Mutational analysis of an antibody Fv against a small heat shock protein domain

Target, an SHSP domain-containing protein from Gammaproteobacteria: MAIRNPPSWMWAEACEMIDRAERMQRQFFRFGQAVHAQARWEPPVDIVAYGADMQVTVALPGVAPEHIDVRTDSGLLLIAALRPPPMQRNMTAVHRLEIPYGRFERRIALPAGHYELMEQAYVNGCLVLRLAIR

Starting Fv: VH: QVQLQQSGPELVKPGVSVKISCKASGYTFTNFSMYWVKQRPGQGLEWIGWIFPLKDRTKYNEKFKGKATLTADTSSSTASMQLSSLTSEDSAVYFCARRDLLYFNYWGQGTSVTVSS VL: DIVLTQSPASLAVSLGQRATISCRASESVPEDIVPDINWYQQKPGQPPKLLIYRASELASGIPARFSGSGSRTDFTLTINPVEADDVATYYCQQEYGTLVTFGSGTKLEIK

Predicted structure:
């Protein structure tokens, strides 16, 4: 298994080229599959208590707020997000793609109790949530 | 710049209902809970309830269950409170308020409701 | 339910002197939680204005002559020195989870 041979940037660049070609092929013919087919990321999370409130901050750089889904379920905080590949019609080359894209998923066990989502904002590339105990 | 603009004064008869509106601007309306507060003349502040438009969730002070109904219209960025079966005890100034992530920071100008027999 | 009791109900203070307003919660929040008592100023015909949040943090744009202290069930708002513009009613407020409670209020007047 040659995990580091090739560098990750080379695989990302190859995947982008393949994805571009596949979009064109939908009208005419198909190319090969993307090497980076299941980019499922666990975003970093900070959890801080302020009195009876819990502030949860999730790093989701470059994610449009409308592509973020937050739910509470049976003592879990569920976070799902999608950042489409940063492909554009007039892009001529990729020199580096290191900011994660694709699907983001995080499941967070909440301390004992029932929580209500009271605020949900996207600030400085982070999802910021306020949860209040019921 | 965050602003909460409330509807104008209401002079109403006992037994009817009134609806007070609070139009939000300068922020994403659905992302923050909206709080409602009652203040009778010469009296203190009394929390009525809150609504979180993004999830269409509400919570009421037990004293106001059956009296107040909170709604939100996301297309117009407007929170509303309906007060039913009005009595003289409902004569007050009513405020909408929004907090920042940690504390209340924005208040509407208040809506005076006067119930006269 | 948490009840917030303020004392005194009214207070007259000379210009330049110190005013002290107390707020007592009927019960403490559980589990060593940092208190989230807030203090508001309200002048007649105006909505409340935030002065202090989380017991001791000064809100943006509020003069440093306002300060808050306290913990658990006992909290204090201090105004030093008192100026003419400080004539108002002051409220403490607590949020515990989804519940909101306001104090009974303290009216400040200039002697």
């Amino acid at each position: 298994m040659a995990i580091r041979n090739p560098p990750s940037w080379m695989w990302a660049e190859a995947c982008e080229m393949i994805d571009r070609a596949e979009r064109m092929q939908r009208q005419f013919f198909r190319f090969g599959q993307a090497v980076h087919a299941q980019a499922r990321w666990e975003p970093p999370v900070d959890i801080v208590a302020y009195g009876a409130d819990m502030q949860v901050t999730v790093a989701l750089p470059g994610v449009a707020p409308e592509h973020i889904d937050v739910r509470t379920d049976s003592g879990l905080l569920l976070i799902a997000a999608l950042r489409p590949p940063p492909m554009q019609r007039n892009m001529t080359a990729v020199h580096r793609l290191e900011i994660p894209y694709g699907r983001f998923e995080r499941r967070i066990a909440l301390p004992a109790g029932h929580y209500e989502l009271m605020e949900q904002a996207y600030v400085n590339g982070c999802l910021v949530l306020r949860l209040a105990i019921r | 710049q965050v602003q909460l603009q409330q509807s104008g004064p209401e002079l109403v008869k006992p037994g009817v209902s009134v609806k007070i509106s609070c139009k939000a601007s300068g922020y994403t309306f659905t992302n923050f809970s909206m709080y409602w507060v009652k203040q009778r003349p010469g009296q203190g502040l009394e929390w009525i309830g809150w609504i979180f438009p993004l999830k269409d969730r509400t919570k009421y002070n037990e004293k106001f269950k059956g009296k107040a109904t909170l709604t939100a219209d996301t297309s117009s960025s407007t929170a509303s409170m309906q007060l039913s079966s009005l009595t003289s005890e409902d004569s007050a100034v009513y405020f909408c308020a929004r907090r920042d992530l940690l504390y209340f920071n924005y208040w509407g100008q208040g809506t005076s409701v006067t119930v006269s027999s | 339910d948490i009840v917030l009791t303020q004392s005194p109900a009214s207070l007259a203070v000379s210009l330049g002197q110190r005013a002290t307003i107390s707020c007592r919660a009927s019960e403490s929040v559980p589990e060593d939680i940092v208190p989230d008592i807030n203090w508001y100023q309200q002048k007649p015909g105006q909505p409340p204005k935030l002065l202090i949040y989380r017991a001791s943090e000064l809100a943006s744009g509020i003069p440093a002559r306002f300060s808050g202290s306290g913990s658990r069930t006992d909290f204090t708002l201090t105004i030093n020195p008192v100026e003419a513009d400080d004539v108002a009613t002051y409220y403490c407020q607590q949020e515990y989870g989804t519940l909101v409670t306001f104090g009974s209020g303290t009216k400040l007047e200039i002697k």

The site centers on the target strand from Glu116 to Ala121 and the neighboring stretch from Val128 to Arg134, with flanking patches around Tyr50 to Gln55 and Val70. Antibody residues are labeled heavy or light and numbered sequentially along each chain. All structures and outcomes are computed, and none has experimental support. Each trial is compared with the working design, the best so far, and its mutations are kept only where stated.

Trial 1. Provided heavy Ser33Val is present, the Fv's hold on the target is predicted to loosen sharply. In CDR-H1, Ser33 hydrogen bonds to the backbone of target Met118 through both its main chain and its hydroxyl. Valine yields no reliable pose, perhaps because it lacks that hydroxyl.

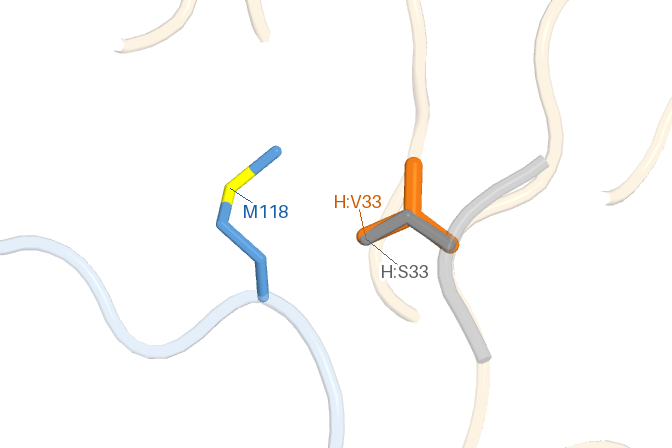
Heavy Ser33Val beside target Met118, with the old side chain gray, the new one orange and target residues blue. Only one of the repeated predictions is pictured each time, with dashes for its possible hydrogen bonds; a bond that most other predictions lack is treated as absent in the text.

Trial 2. Upon heavy Leu101Phe, the complex is predicted to form more readily. This CDR-H3 residue trades contact with polar target Gln55 for packing against target Val128, a plausibly better partner for a hydrophobic side chain. The gain comes despite light Asp36 now lying near the like charge of target Asp53. Phe101 is carried forward.

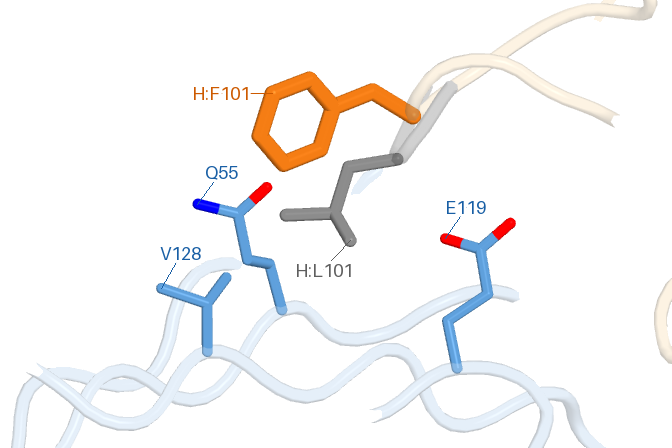
Heavy Leu101Phe with target Gln55, Glu119 and Val128.

Trial 3. Our model suggests that heavy Arg57Ile with light Gly97Leu severely hinders recognition of the target. In CDR-H2, Arg57 forms a salt bridge with target Glu116, while Gly97 in CDR-L3 only grazes the surface. The variant cannot be placed with confidence. Loss of the salt bridge is a plausible cause, but leucine may also contribute.

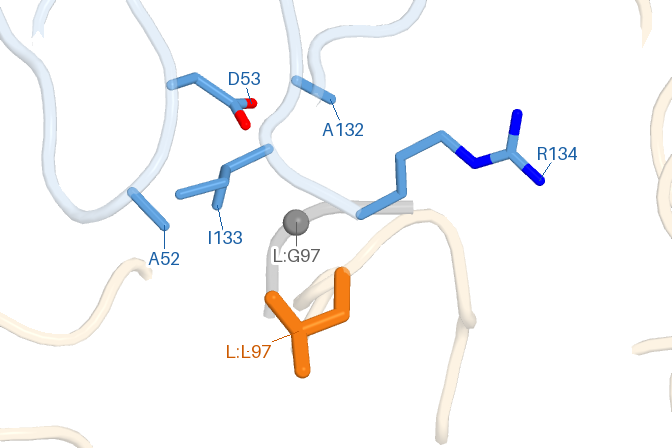
Light Gly97Leu with target Ala52, Asp53 and Ala132 to Arg134.

Trial 4. With heavy Phe32Ser and light Gly97Arg present, the predicted hold stays about the same. Ser32 gives up the ring's packing on target Glu119, while Arg97 rests against target Arg134 and hydrogen bonds to its backbone. Heavy Phe101 gains a backbone hydrogen bond to Glu119, but heavy Asp100 now lies near that like charge. Gains and losses may cancel, and position 97 evidently can accommodate a long side chain.

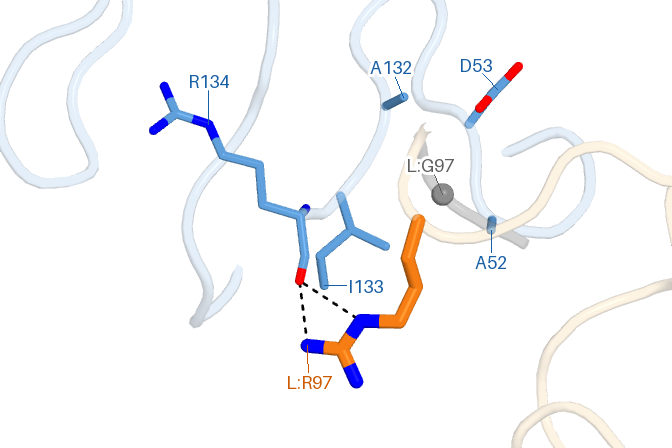
Light Gly97Arg with target Ala52, Asp53 and Ala132 to Arg134.

Trial 5. Upon heavy Lys55Glu and heavy Phe101Pro, the modeled complex forms far less readily. Lys55 in CDR-H2 donates a hydrogen bond to the backbone of target Val70, which glutamate cannot do. Proline removes the ring packed on target Val128 and constrains CDR-H3. Either change could explain why no dependable pose emerges.

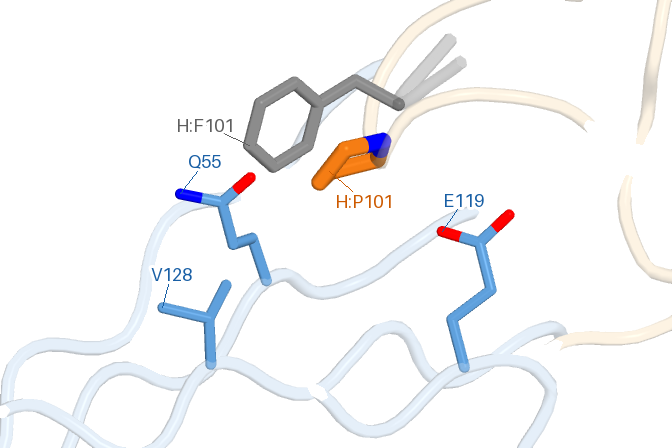
Heavy Phe101Pro with target Gln55, Glu119 and Val128.

Trial 6. Our model suggests that heavy Leu102Thr with light Val34Glu enhances recognition. Leu102 in CDR-H3 lies against target Tyr50, whereas threonine makes no lasting contact. Position 34 in CDR-L1 only brushes target Gly51 before and after. The contacts do not explain the gain, and both mutations are carried forward.

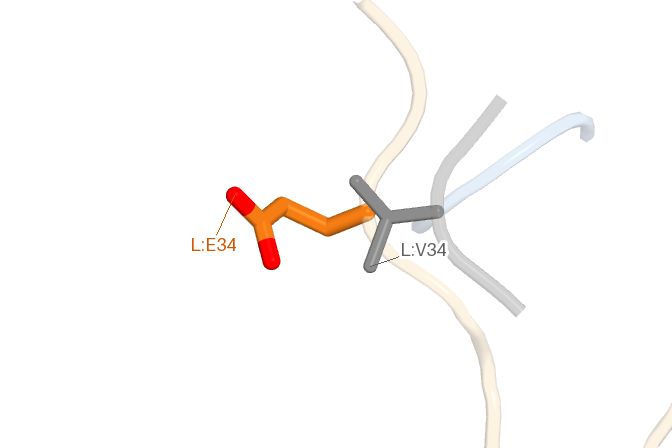
Light Val34Glu, with no target residue close enough to be drawn.

Trial 7. Provided heavy Tyr35Ser is present, the hold is expected to loosen greatly. Tyr35 hydrogen bonds to target Arg130, and the variant has no credible pose. Serine keeps a hydroxyl but is probably too short to deliver it to the same place.

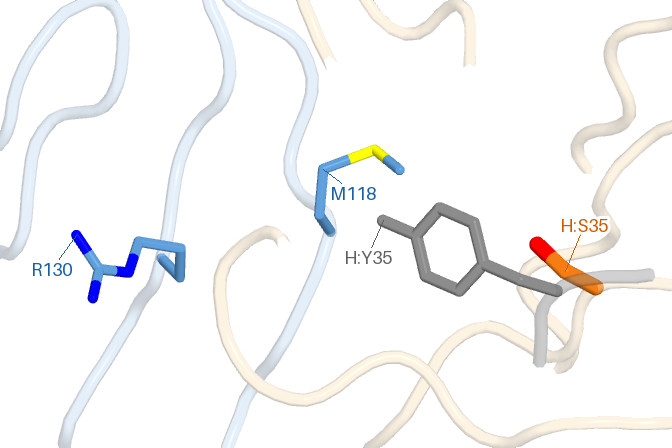
Heavy Tyr35Ser with target Met118 and Arg130.

Trial 8. Upon heavy Ser33Phe, the complex is predicted to form much less readily. The hydroxyl that bonds to the backbone of target Met118 is gone, and the binding mode becomes uncertain. A large ring may also crowd a position where the two backbones meet.

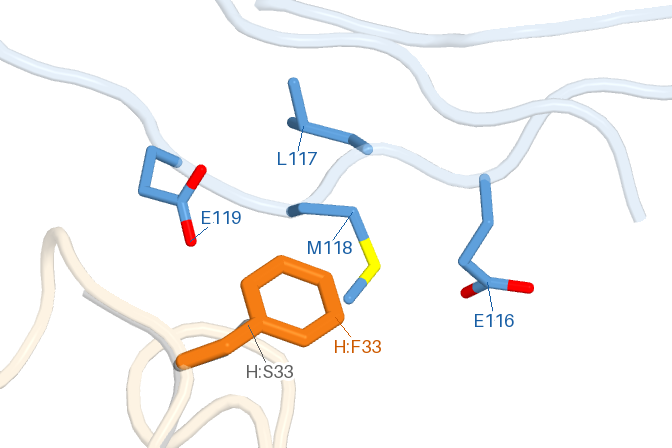
Heavy Ser33Phe with target Glu116 to Glu119.

Trial 9. Our model suggests that heavy Phe32Asp with light Thr98Glu strongly hinders recognition. Phe32 sits against target Glu119, while Thr98 in CDR-L3 contacts target Glu116 and Ala132 and pairs its backbone with Ile133. No reliable pose remains. Each mutation puts an acid beside a target glutamate, so repulsion is plausible at either site.

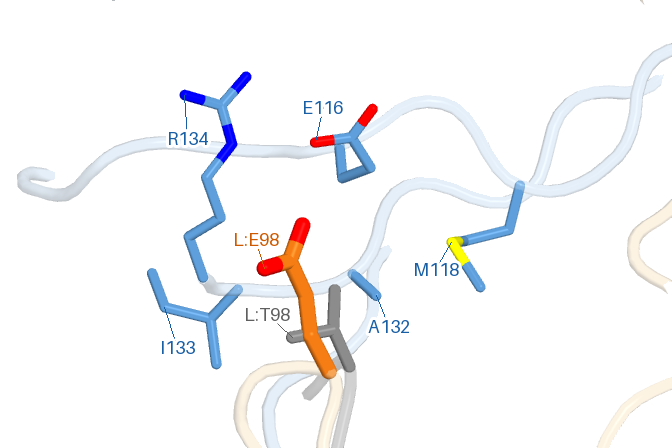
Light Thr98Glu with target Glu116, Met118 and Ala132 to Arg134.

Trial 10. With heavy Asn31Asp and heavy Phe52Tyr present, the predicted hold loosens considerably. Asp31 keeps its main-chain pairing with target Gln120 but loses the side-chain hydrogen bond to that residue's backbone. Tyr52 retains the packing on target Leu117 to Glu119 and adds its own bond to the Gln120 backbone. Elsewhere, light Glu95 nears the like charge of target Asp53, and heavy Lys55 leaves Leu117. Replacing an amide donor with an acid may be the main cost, although the mutations are not separated.

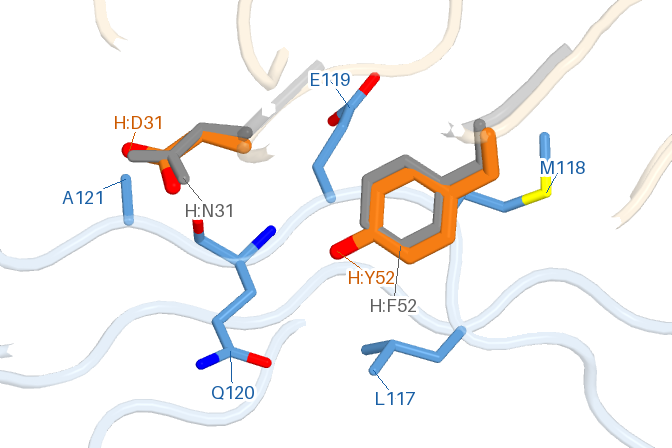
Heavy Phe52Tyr and Asn31Asp with target Leu117 to Ala121.

Trial 11. Upon heavy Asp100Pro, the modeled complex forms less readily. Both residues make only marginal contact with target Glu119, so the effect appears indirect. Heavy Arg99 loses its salt bridge to target Asp53 and its packing on Arg130, and heavy Tyr35 loses its hydrogen bond to Arg130. Proline probably reshapes CDR-H3.

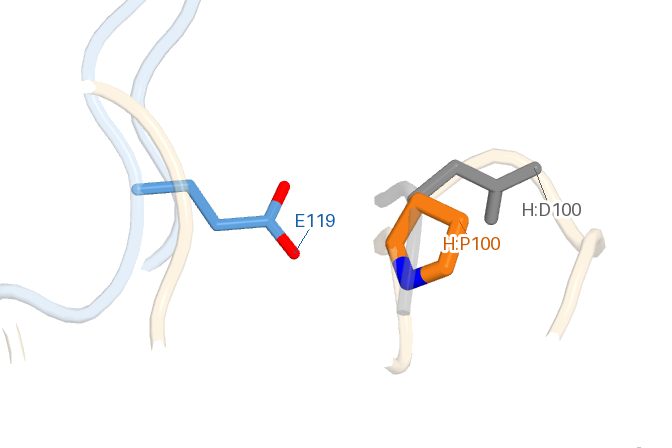
Heavy Asp100Pro with target Glu119.

Trial 12. Our model suggests that heavy Ser33Thr with light Thr98Arg leaves recognition essentially unchanged. Thr33 preserves serine's hydrogen bonds to target Met118, packs against it and adds a bond to Glu119. Arg98 forms a salt bridge with target Glu116, but approaches positive Arg134 and loses the backbone pairing with Ile133. Light Glu95 gains a salt bridge to target Arg130, while heavy Arg99 loses the one to Asp53, and heavy Trp50 and Lys55 lose some packing. These changes may offset one another.

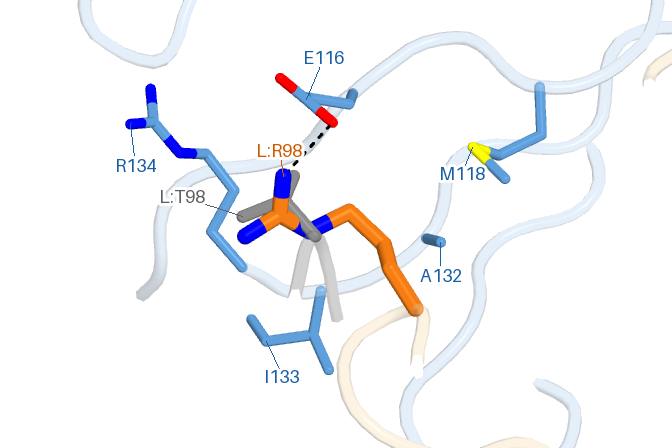
Light Thr98Arg with target Glu116, Met118 and Ala132 to Arg134.

Trial 13. Provided heavy Ser33Arg and heavy Tyr35Arg are present, the hold is predicted to loosen drastically. The hydroxyls that engage target Met118 and Arg130 both disappear, and no convincing pose is found. Arginine is probably too bulky at 33, and at 35 it would face another positive charge.

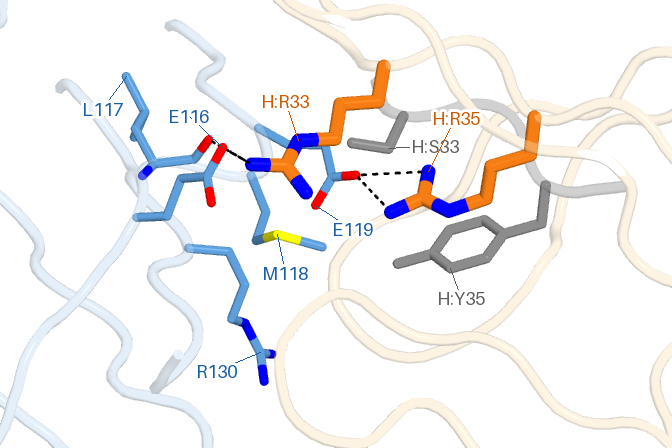
Heavy Ser33Arg and Tyr35Arg with target Glu116 to Glu119 and Arg130.

Trial 14. Upon heavy Lys55Leu, the complex is expected to form far less readily. Leucine still packs against target Leu117 but cannot hydrogen bond to the Val70 backbone. Lysine's amino group therefore seems to matter more than its hydrocarbon stem, which also fits trial 5.

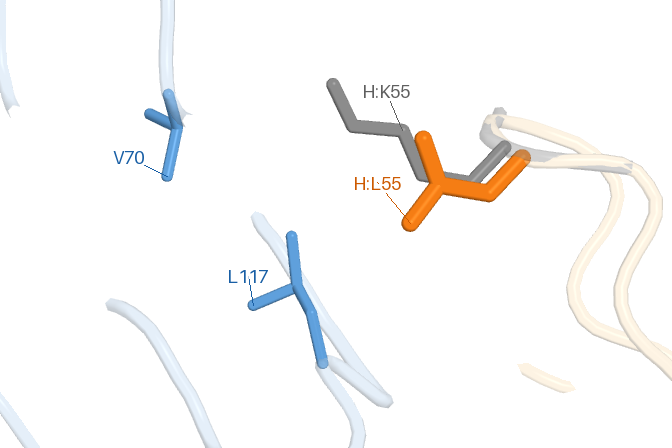
Heavy Lys55Leu with target Val70 and Leu117.

Trial 15. Our model suggests that light Thr98Tyr greatly hinders recognition. Threonine fits against target Glu116 and Ala132 while pairing with the Ile133 backbone, and tyrosine gives no trustworthy pose. Since flexible arginine is tolerated in trial 12, the rigid ring may be the obstacle rather than length alone.

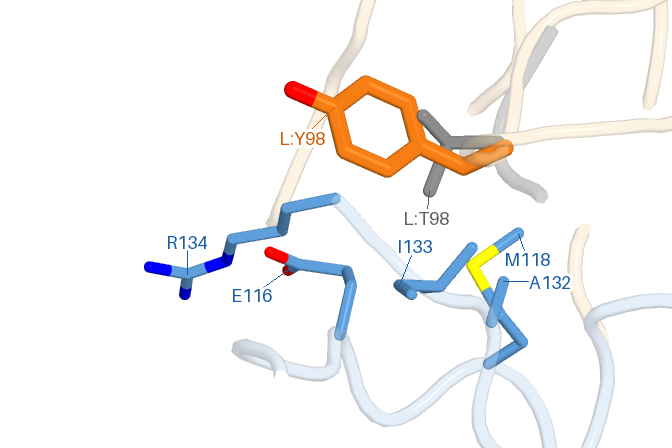
Light Thr98Tyr with target Glu116, Met118 and Ala132 to Arg134.

Trial 16. With heavy Ser33Thr and heavy Leu54Arg present, the predicted hold tightens. Thr33 keeps the bonds to target Met118, packs on it and engages Glu119 through both backbone and side chain. Threonine has nearly the shape of the valine in trial 1, which points to the hydroxyl as the key feature. In CDR-H2, Arg54 retains leucine's packing on target Gln120 and adds a hydrogen bond to it. Heavy Lys55 leaves Leu117 but still bonds to Val70. Neither mutation is tested alone, and both are carried forward.

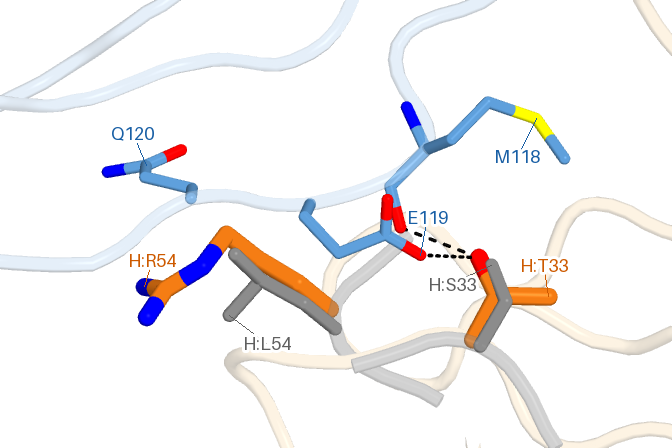
Heavy Ser33Thr and Leu54Arg with target Met118 to Gln120.

Trial 17. Upon heavy Arg54Tyr and light Thr98Phe, the modeled complex forms much less readily. The variant gives up the arginine bonded to target Gln120 and the threonine beside Ile133, and its pose is unresolved. The ring at 98 is suspect given trial 15, but Tyr54 may share responsibility.

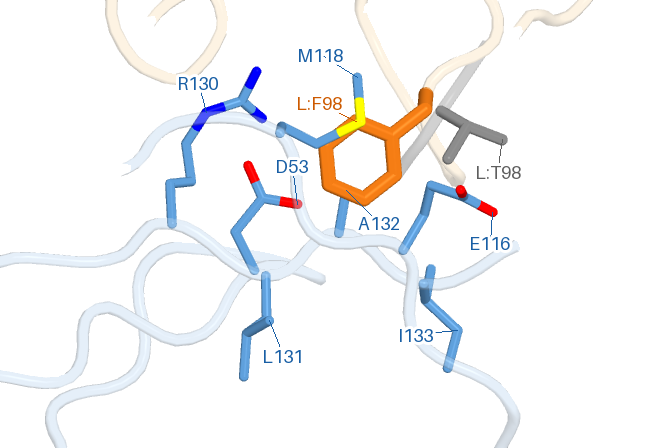
Light Thr98Phe with target Glu116, Met118 and Arg130 to Ile133.

The best design is that of trial 16, carrying heavy Ser33Thr, Leu54Arg, Leu101Phe and Leu102Thr, and light Val34Glu. Its interface is modeled with confidence, and its predicted binding is far better than that of the starting Fv.

Final Fv: VH: QVQLQQSGPELVKPGVSVKISCKASGYTFTNFTMYWVKQRPGQGLEWIGWIFPRKDRTKYNEKFKGKATLTADTSSSTASMQLSSLTSEDSAVYFCARRDFTYFNYWGQGTSVTVSS VL: DIVLTQSPASLAVSLGQRATISCRASESVPEDIEPDINWYQQKPGQPPKLLIYRASELASGIPARFSGSGSRTDFTLTINPVEADDVATYYCQQEYGTLVTFGSGTKLEIK

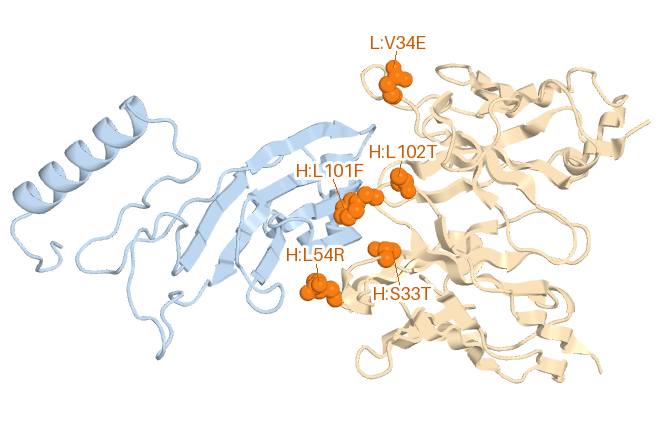
The final complex, with the target pale blue, the Fv pale orange and side chains that differ from the start as orange spheres.

The predictions favor a binder that pairs with the backbone of target Met118 to Gln120, using a small hydroxyl side chain at heavy 33 and probably an amide at heavy 31. Heavy Trp50 and Phe52 cover the same strand. Around this core, they favor long hydrogen-bonding side chains: heavy Tyr35 for target Arg130, heavy Lys55 for the Val70 backbone and, less certainly, heavy Arg54 for Gln120. Phenylalanine at heavy 101 suits the surface around target Val128, while compact light Thr98 sits beside Ile133. In the final model, heavy Arg57 and Arg99 complement target Glu116 and Glu119, respectively.

The predictions disfavor nonpolar or bulky residues at heavy 33, a short side chain at heavy 35, loss of the donor at heavy 55, aromatic rings at light 98 and proline at heavy 100. On the evidence of paired mutations only, new acids facing the target's Glu116 to Gln120 strand are also best avoided.